The target is an Fe2OG dioxygenase domain-containing protein from a Rhodospirillaceae bacterium, and the sequence used may cover only one domain. Its binding site combines a helical face, carrying both nonpolar and charged side chains, with neighbouring loops and strands.

Target sequence: MIYPFDDVMSEDKNNEIYNFLLNETQYSYGERDRPHHTPVGMVVELDGTDLGNYLRDVAISKFDKLDGLELQRSYVNLFLPNDRPYFHQDGDVFTCLFYITPQYDIDEGGETQFIVNNIIQGLPPRPARLVVFDGEMWHRATSYRSHPRLTAAVKFEKKK

Starting 64-residue minibinder: MASRSALERSISEILDDIRSGRSPARLVNEEDYDNPDFLTVAQAIELQERRLRNGEDPRRRRRR

All structures and binding effects described here were predicted, and none were measured. Each candidate carried binder mutations and was compared with the parent, the best design up to that point.

At the start, binder helix 1 lay against target I17, F20, L51 and Y54. The following loop ran along target E24 to S28, and helix 2 reached target L80 and N82.

## Candidate 1

With R9K and V28R, the candidate ranked about level with the parent and was not kept. Binder R9 had bonded to target K13 and formed a salt bridge with target D50, but lysine only grazed them. Arginine at 28 gave up valine's packing on target E24 and T25 and its backbone bond to E24. The contacts did not explain why these losses were tolerated.

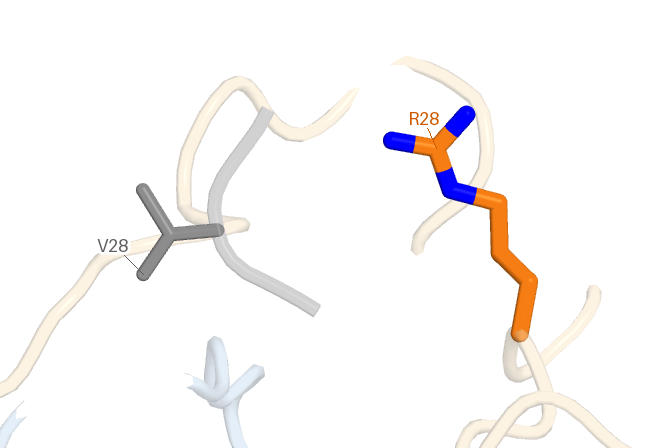
V28R, with the old binder overlaid on the new pose and no target residue near enough to draw (close-ups show old side chains gray, new ones orange and target residues blue). Dashes in these pictures mark polar contacts in a single prediction; some don't hold up in repeat predictions, and the text doesn't count them.

## Candidate 2

I14M, T40L and R63H had a strongly negative predicted effect, leaving no reliable pose. Binder I14 had packed against target D50, L51 and Y54, while T40 and R63 made little or no contact. Replacing the branched isoleucine with flexible methionine was thus the likeliest cause.

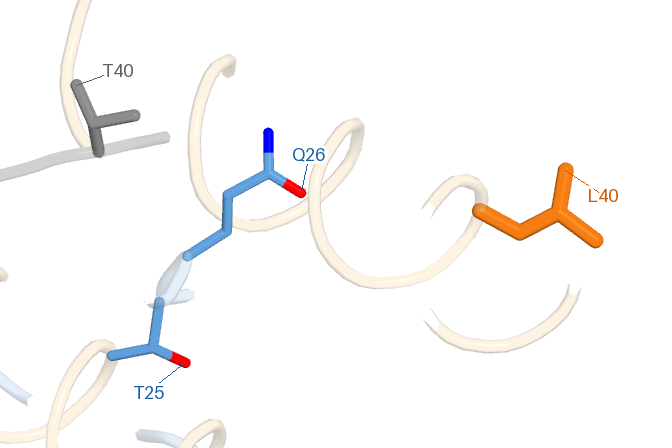
T40L overlaid on the parent's pose, beside target T25 and Q26.

## Candidate 3

The combination of L7D, D17K and D32N ranked lower. Lysine at 17 turned a like-charge pairing with target D50 into a salt bridge, although binder R9 lost its own bridge there. Aspartate at 7 shed leucine's packing on target Y54, D57 and V58, and binder N32 gained a backbone hydrogen bond to target Q26. Better charge matching at 17 was not enough in this combination.

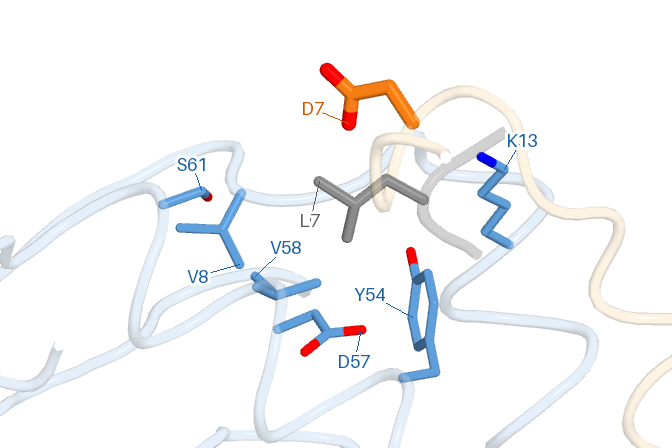
L7D near target K13, Y54, D57 and V58.

## Candidate 4

E13R with L15T was expected to reduce affinity sharply, and the complex could not be modelled with confidence. Binder E13 had only brushed target D50, but L15 had rested on target F20 and L51. Shorter, more polar threonine may have covered that hydrophobic patch poorly.

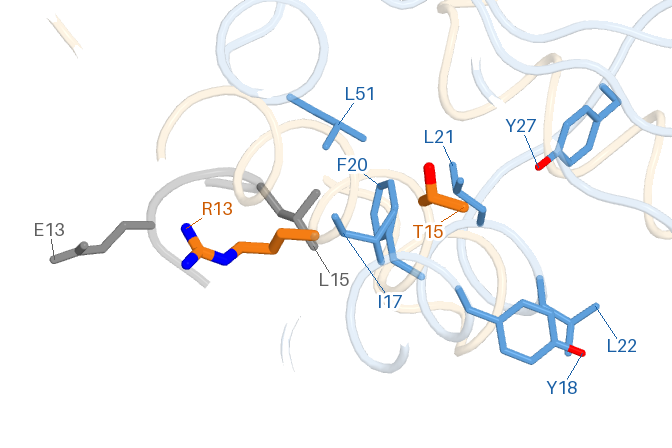
L15T and E13R overlaid on the parent's pose, with target I17, F20 and L51.

## Candidate 5

L15F and L52H ranked far lower, with no dependable pose. Phenylalanine kept binder position 15 hydrophobic, so leucine's shape may have mattered as well as its chemistry. However, the mutation in helix 2 also replaced a leucine that had packed on target N82.

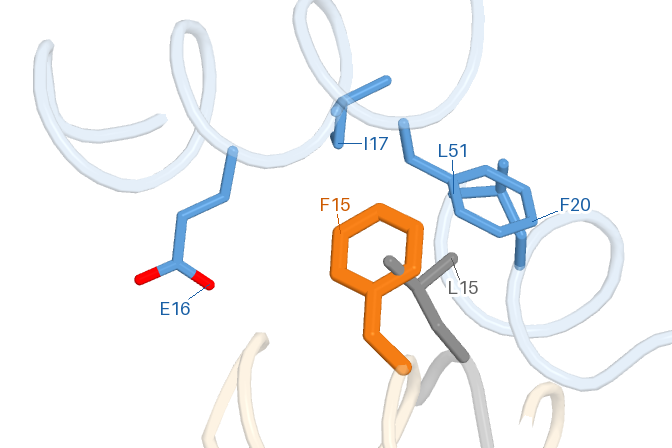
L15F among target E16, I17, F20 and L51.

## Candidate 6

For R4Q, L7H and Q48Y, the predicted effect was strongly negative and the binder's placement uncertain. Binder R4 had made no stable contact, and L7 had packed on the target's Y54 helix. Binder Q48 had touched target L80 and N82 and hydrogen-bonded to D83, where bulky tyrosine may have fitted badly.

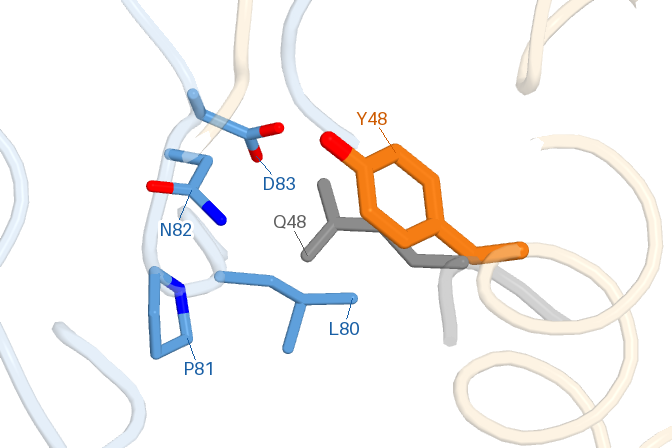
Q48Y beside target L80, P81, N82 and D83.

## Candidate 7

A6S, V28I and Q48H ranked higher, and this candidate became the parent. Where alanine had hardly made contact, serine packed on target Y54 and offered a hydroxyl for a hydrogen bond to D57. Histidine stayed on target L80 and traded the D83 bond for one to the P81 backbone. Isoleucine at 28 retained only packing on target E24, while neighbouring binder L27 gained contacts. No mutation could be credited alone.

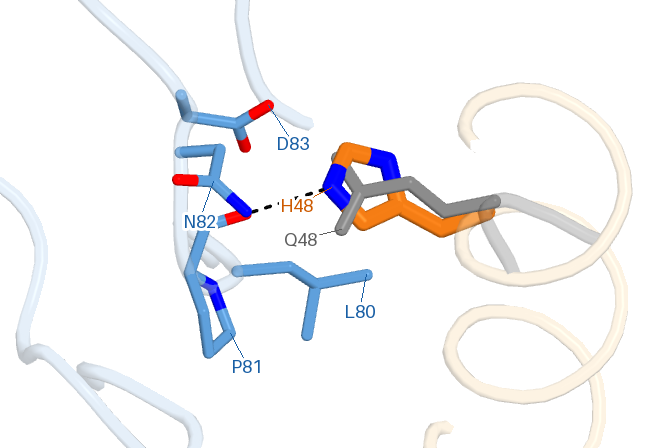
Q48H beside target L80, P81, N82 and D83.

## Candidate 8

I14L and R59E were expected to reduce affinity greatly, and no convincing pose emerged. Binder R59 had only skimmed target T38 and P39. Leucine branches differently from isoleucine, which may have disturbed packing on target L51 and Y54, though the charge reversal at 59 could also have contributed.

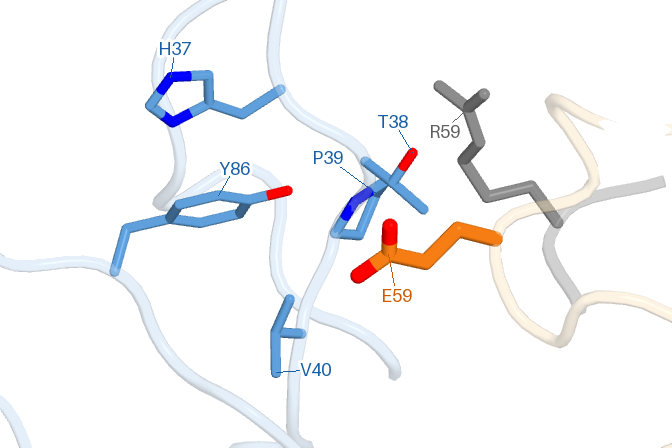
R59E overlaid on the parent's pose, near target T38, P39 and V40.

## Candidate 9

Pairing L7F with R9E ranked far lower and gave no trustworthy pose. Glutamate replaced the salt-bridge partner of target D50 with a like charge, plausibly creating repulsion. Phenylalanine also added bulk where binder L7 had met target Y54, D57 and V58.

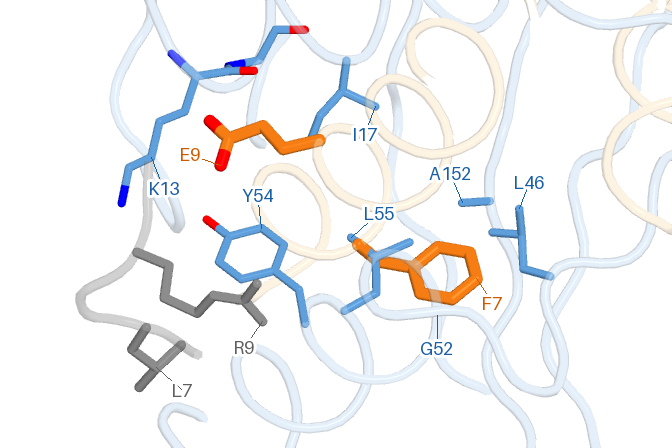
L7F and R9E overlaid on the parent's pose, with target K13, I17 and Y54.

## Candidate 10

The predicted effect of L15N and I18M was strongly negative, with the binding mode unresolved. Both original side chains had packed on target F20 from helix 1. A polar amide and a flexible methionine probably suited that aromatic surface less well.

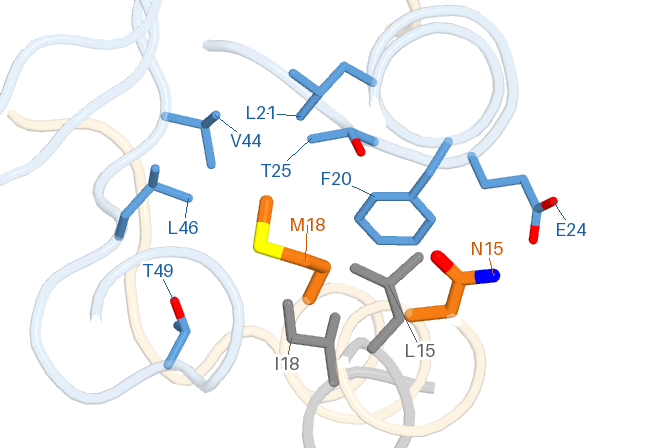
I18M and L15N near target F20, L21 and T49.

## Candidate 11

F38I and R59Y were expected to enhance affinity, and both were carried forward. In place of arginine's glancing contact, tyrosine packed on target Y29, V40, G41 and D83 and hydrogen-bonded to D83. A ring with a hydroxyl appeared to suit this mixed surface. Isoleucine at 38 kept contact with target Q26 but not S28, and binder I28 regained its backbone bond to target E24. The tyrosine was the likelier contributor, though it was not tested alone.

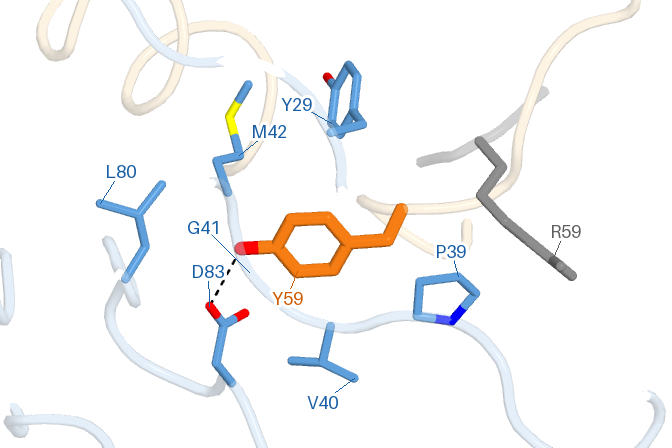
R59Y, with the old binder overlaid on the new pose, among target Y29, V40, G41 and D83.

## Candidate 12

With A25M and Y33L, the candidate ranked higher and replaced the parent. Neither loop position had made steady contact before. Methionine now reached target F20, V44, L46 and T49, while leucine only grazed target Q26. The long nonpolar side chain at 25 probably helped by covering a largely hydrophobic patch. Binder S12 also gained hydrogen bonds to target E16, although L15 lost contact with target L51.

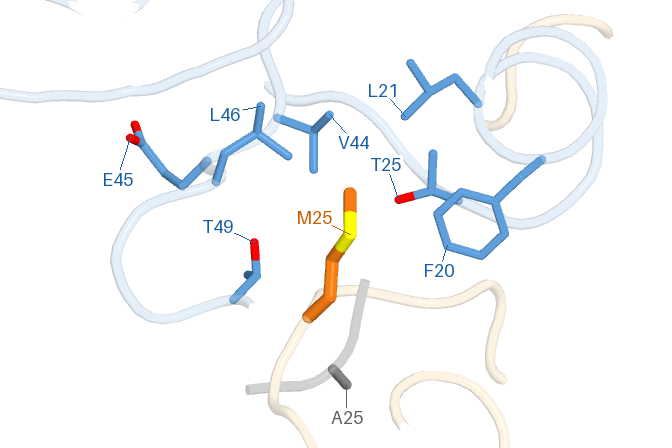
A25M against target F20, V44, L46 and T49.

## Candidate 13

L7Y, I14V and I38M had a negative predicted effect. Tyrosine at 7 and the smaller valine at 14 both lost contact with target Y54, which may explain the decline. Methionine at 38 exchanged packing on target Q26 for a backbone hydrogen bond.

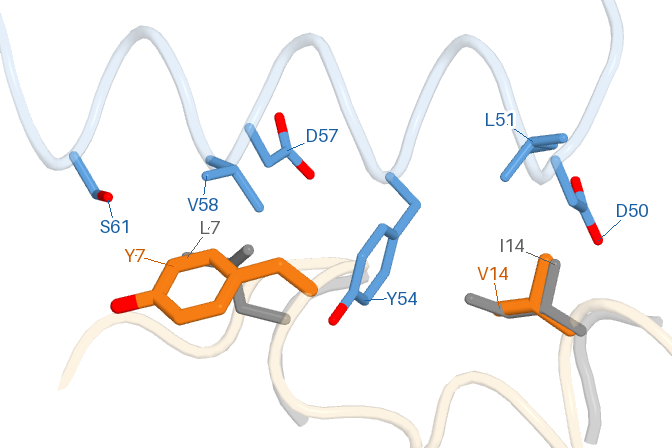
L7Y and I14V near target L51, Y54, D57 and V58.

## Candidate 14

Together, I28S, L39Y and H48V ranked far lower. Serine lost isoleucine's packing along target E24 to Q26 and its E24 backbone bond, bonding to Q26 instead. Valine still touched target L80 but had no polar group for the P81 backbone. Tyrosine preserved leucine's contacts with target Y27 and M42. Since candidate 1 had tolerated lost contacts at 28, serine's losses were unlikely to be the whole explanation.

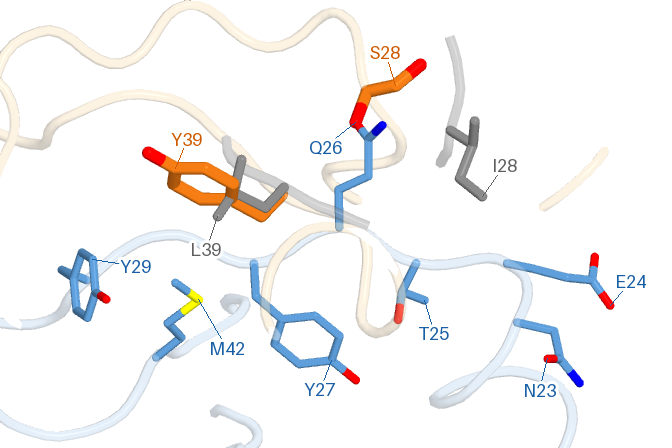
I28S and L39Y along target E24 to Y27 and M42.

## Candidate 15

S23D, H48Q and Y59R were expected to reduce affinity substantially, and the pose became unreliable. Binder S23 had hydrogen-bonded to the backbone of target D50, so aspartate risked placing acid beside acid. The other mutations restored starting residues, removing the histidine that bonded to target P81 and the tyrosine that packed around target Y29 and D83.

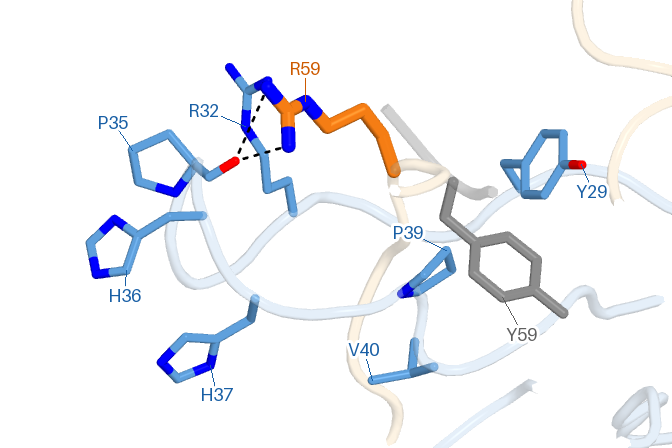
Y59R near target Y29, P39 and V40.

## Candidate 16

The predicted effect of L7R and N29D was roughly neutral, so the parent stayed. Arginine lost all of leucine's packing on target Y54, D57 and V58, suggesting that this contact was dispensable here. Aspartate kept asparagine's backbone hydrogen bond to target Q26. New contacts from binder R9 and S23 to target D50 may have compensated.

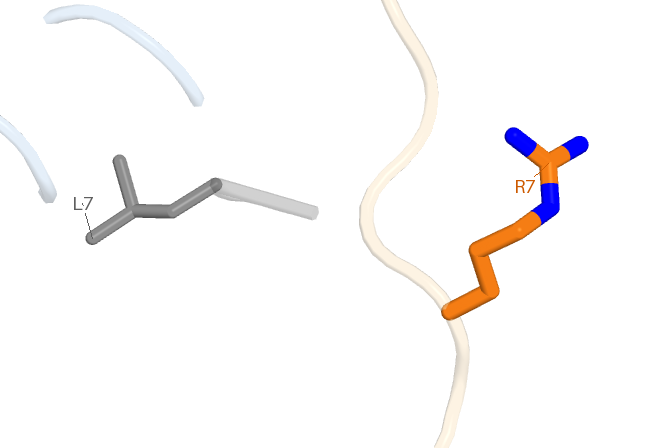
L7R, with the old binder overlaid on the new pose and no target residue near enough to draw.

## Candidate 17

S23D with E31A ranked far lower, without a credible pose. Binder E31 had made no lasting target contact, which pointed to aspartate at 23, shared with candidate 15. Repulsion from target D50 was a plausible cause in both.

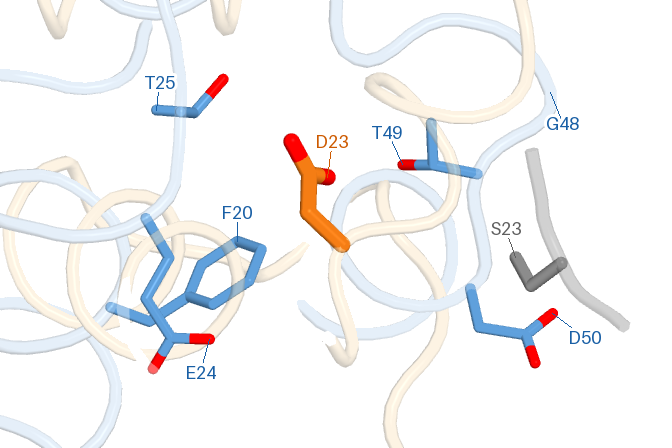
S23D overlaid on the parent's pose, near target G48, T49 and D50.

## What the predictions favored

Candidate 12 was the best overall, ranking far above the start with a confidently predicted interface. It carried A6S, A25M, V28I, Y33L, F38I, Q48H and R59Y.

Final sequence: MASRSSLERSISEILDDIRSGRSPMRLINEEDLDNPDILTVAQAIELHERRLRNGEDPYRRRRR

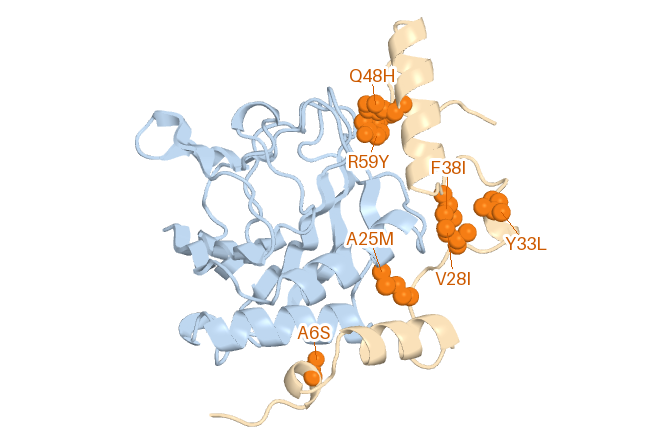
The final complex, with the target pale blue, the binder pale orange and side chains that differ from the start as orange spheres.

Because mutations always came in groups, preferences at single positions remained inferences. The predictions favored aliphatic binder residues I11, I14, L15 and I18 on the target's helical face, with methionine at 25 extending the coverage from target F20 to V44 and L46. Every candidate that altered 14, 15 or 18 ranked lower, even with conservative replacements.

Binder I28 and L39 held the target's E24 to Y27 loop through backbone hydrogen bonds and packing. Beyond it, the predictions favored rings able to hydrogen-bond: histidine at 48 for target L80 and P81, and tyrosine at 59 for target Y29, V40 and D83. Leucine at 7 was less clearly needed.

Near target D50, the favored binder residues were a basic side chain at 9 and a small, neutral serine at 23. The predictions argued against acids at either position, and against reshaping the hydrophobic face of helix 1.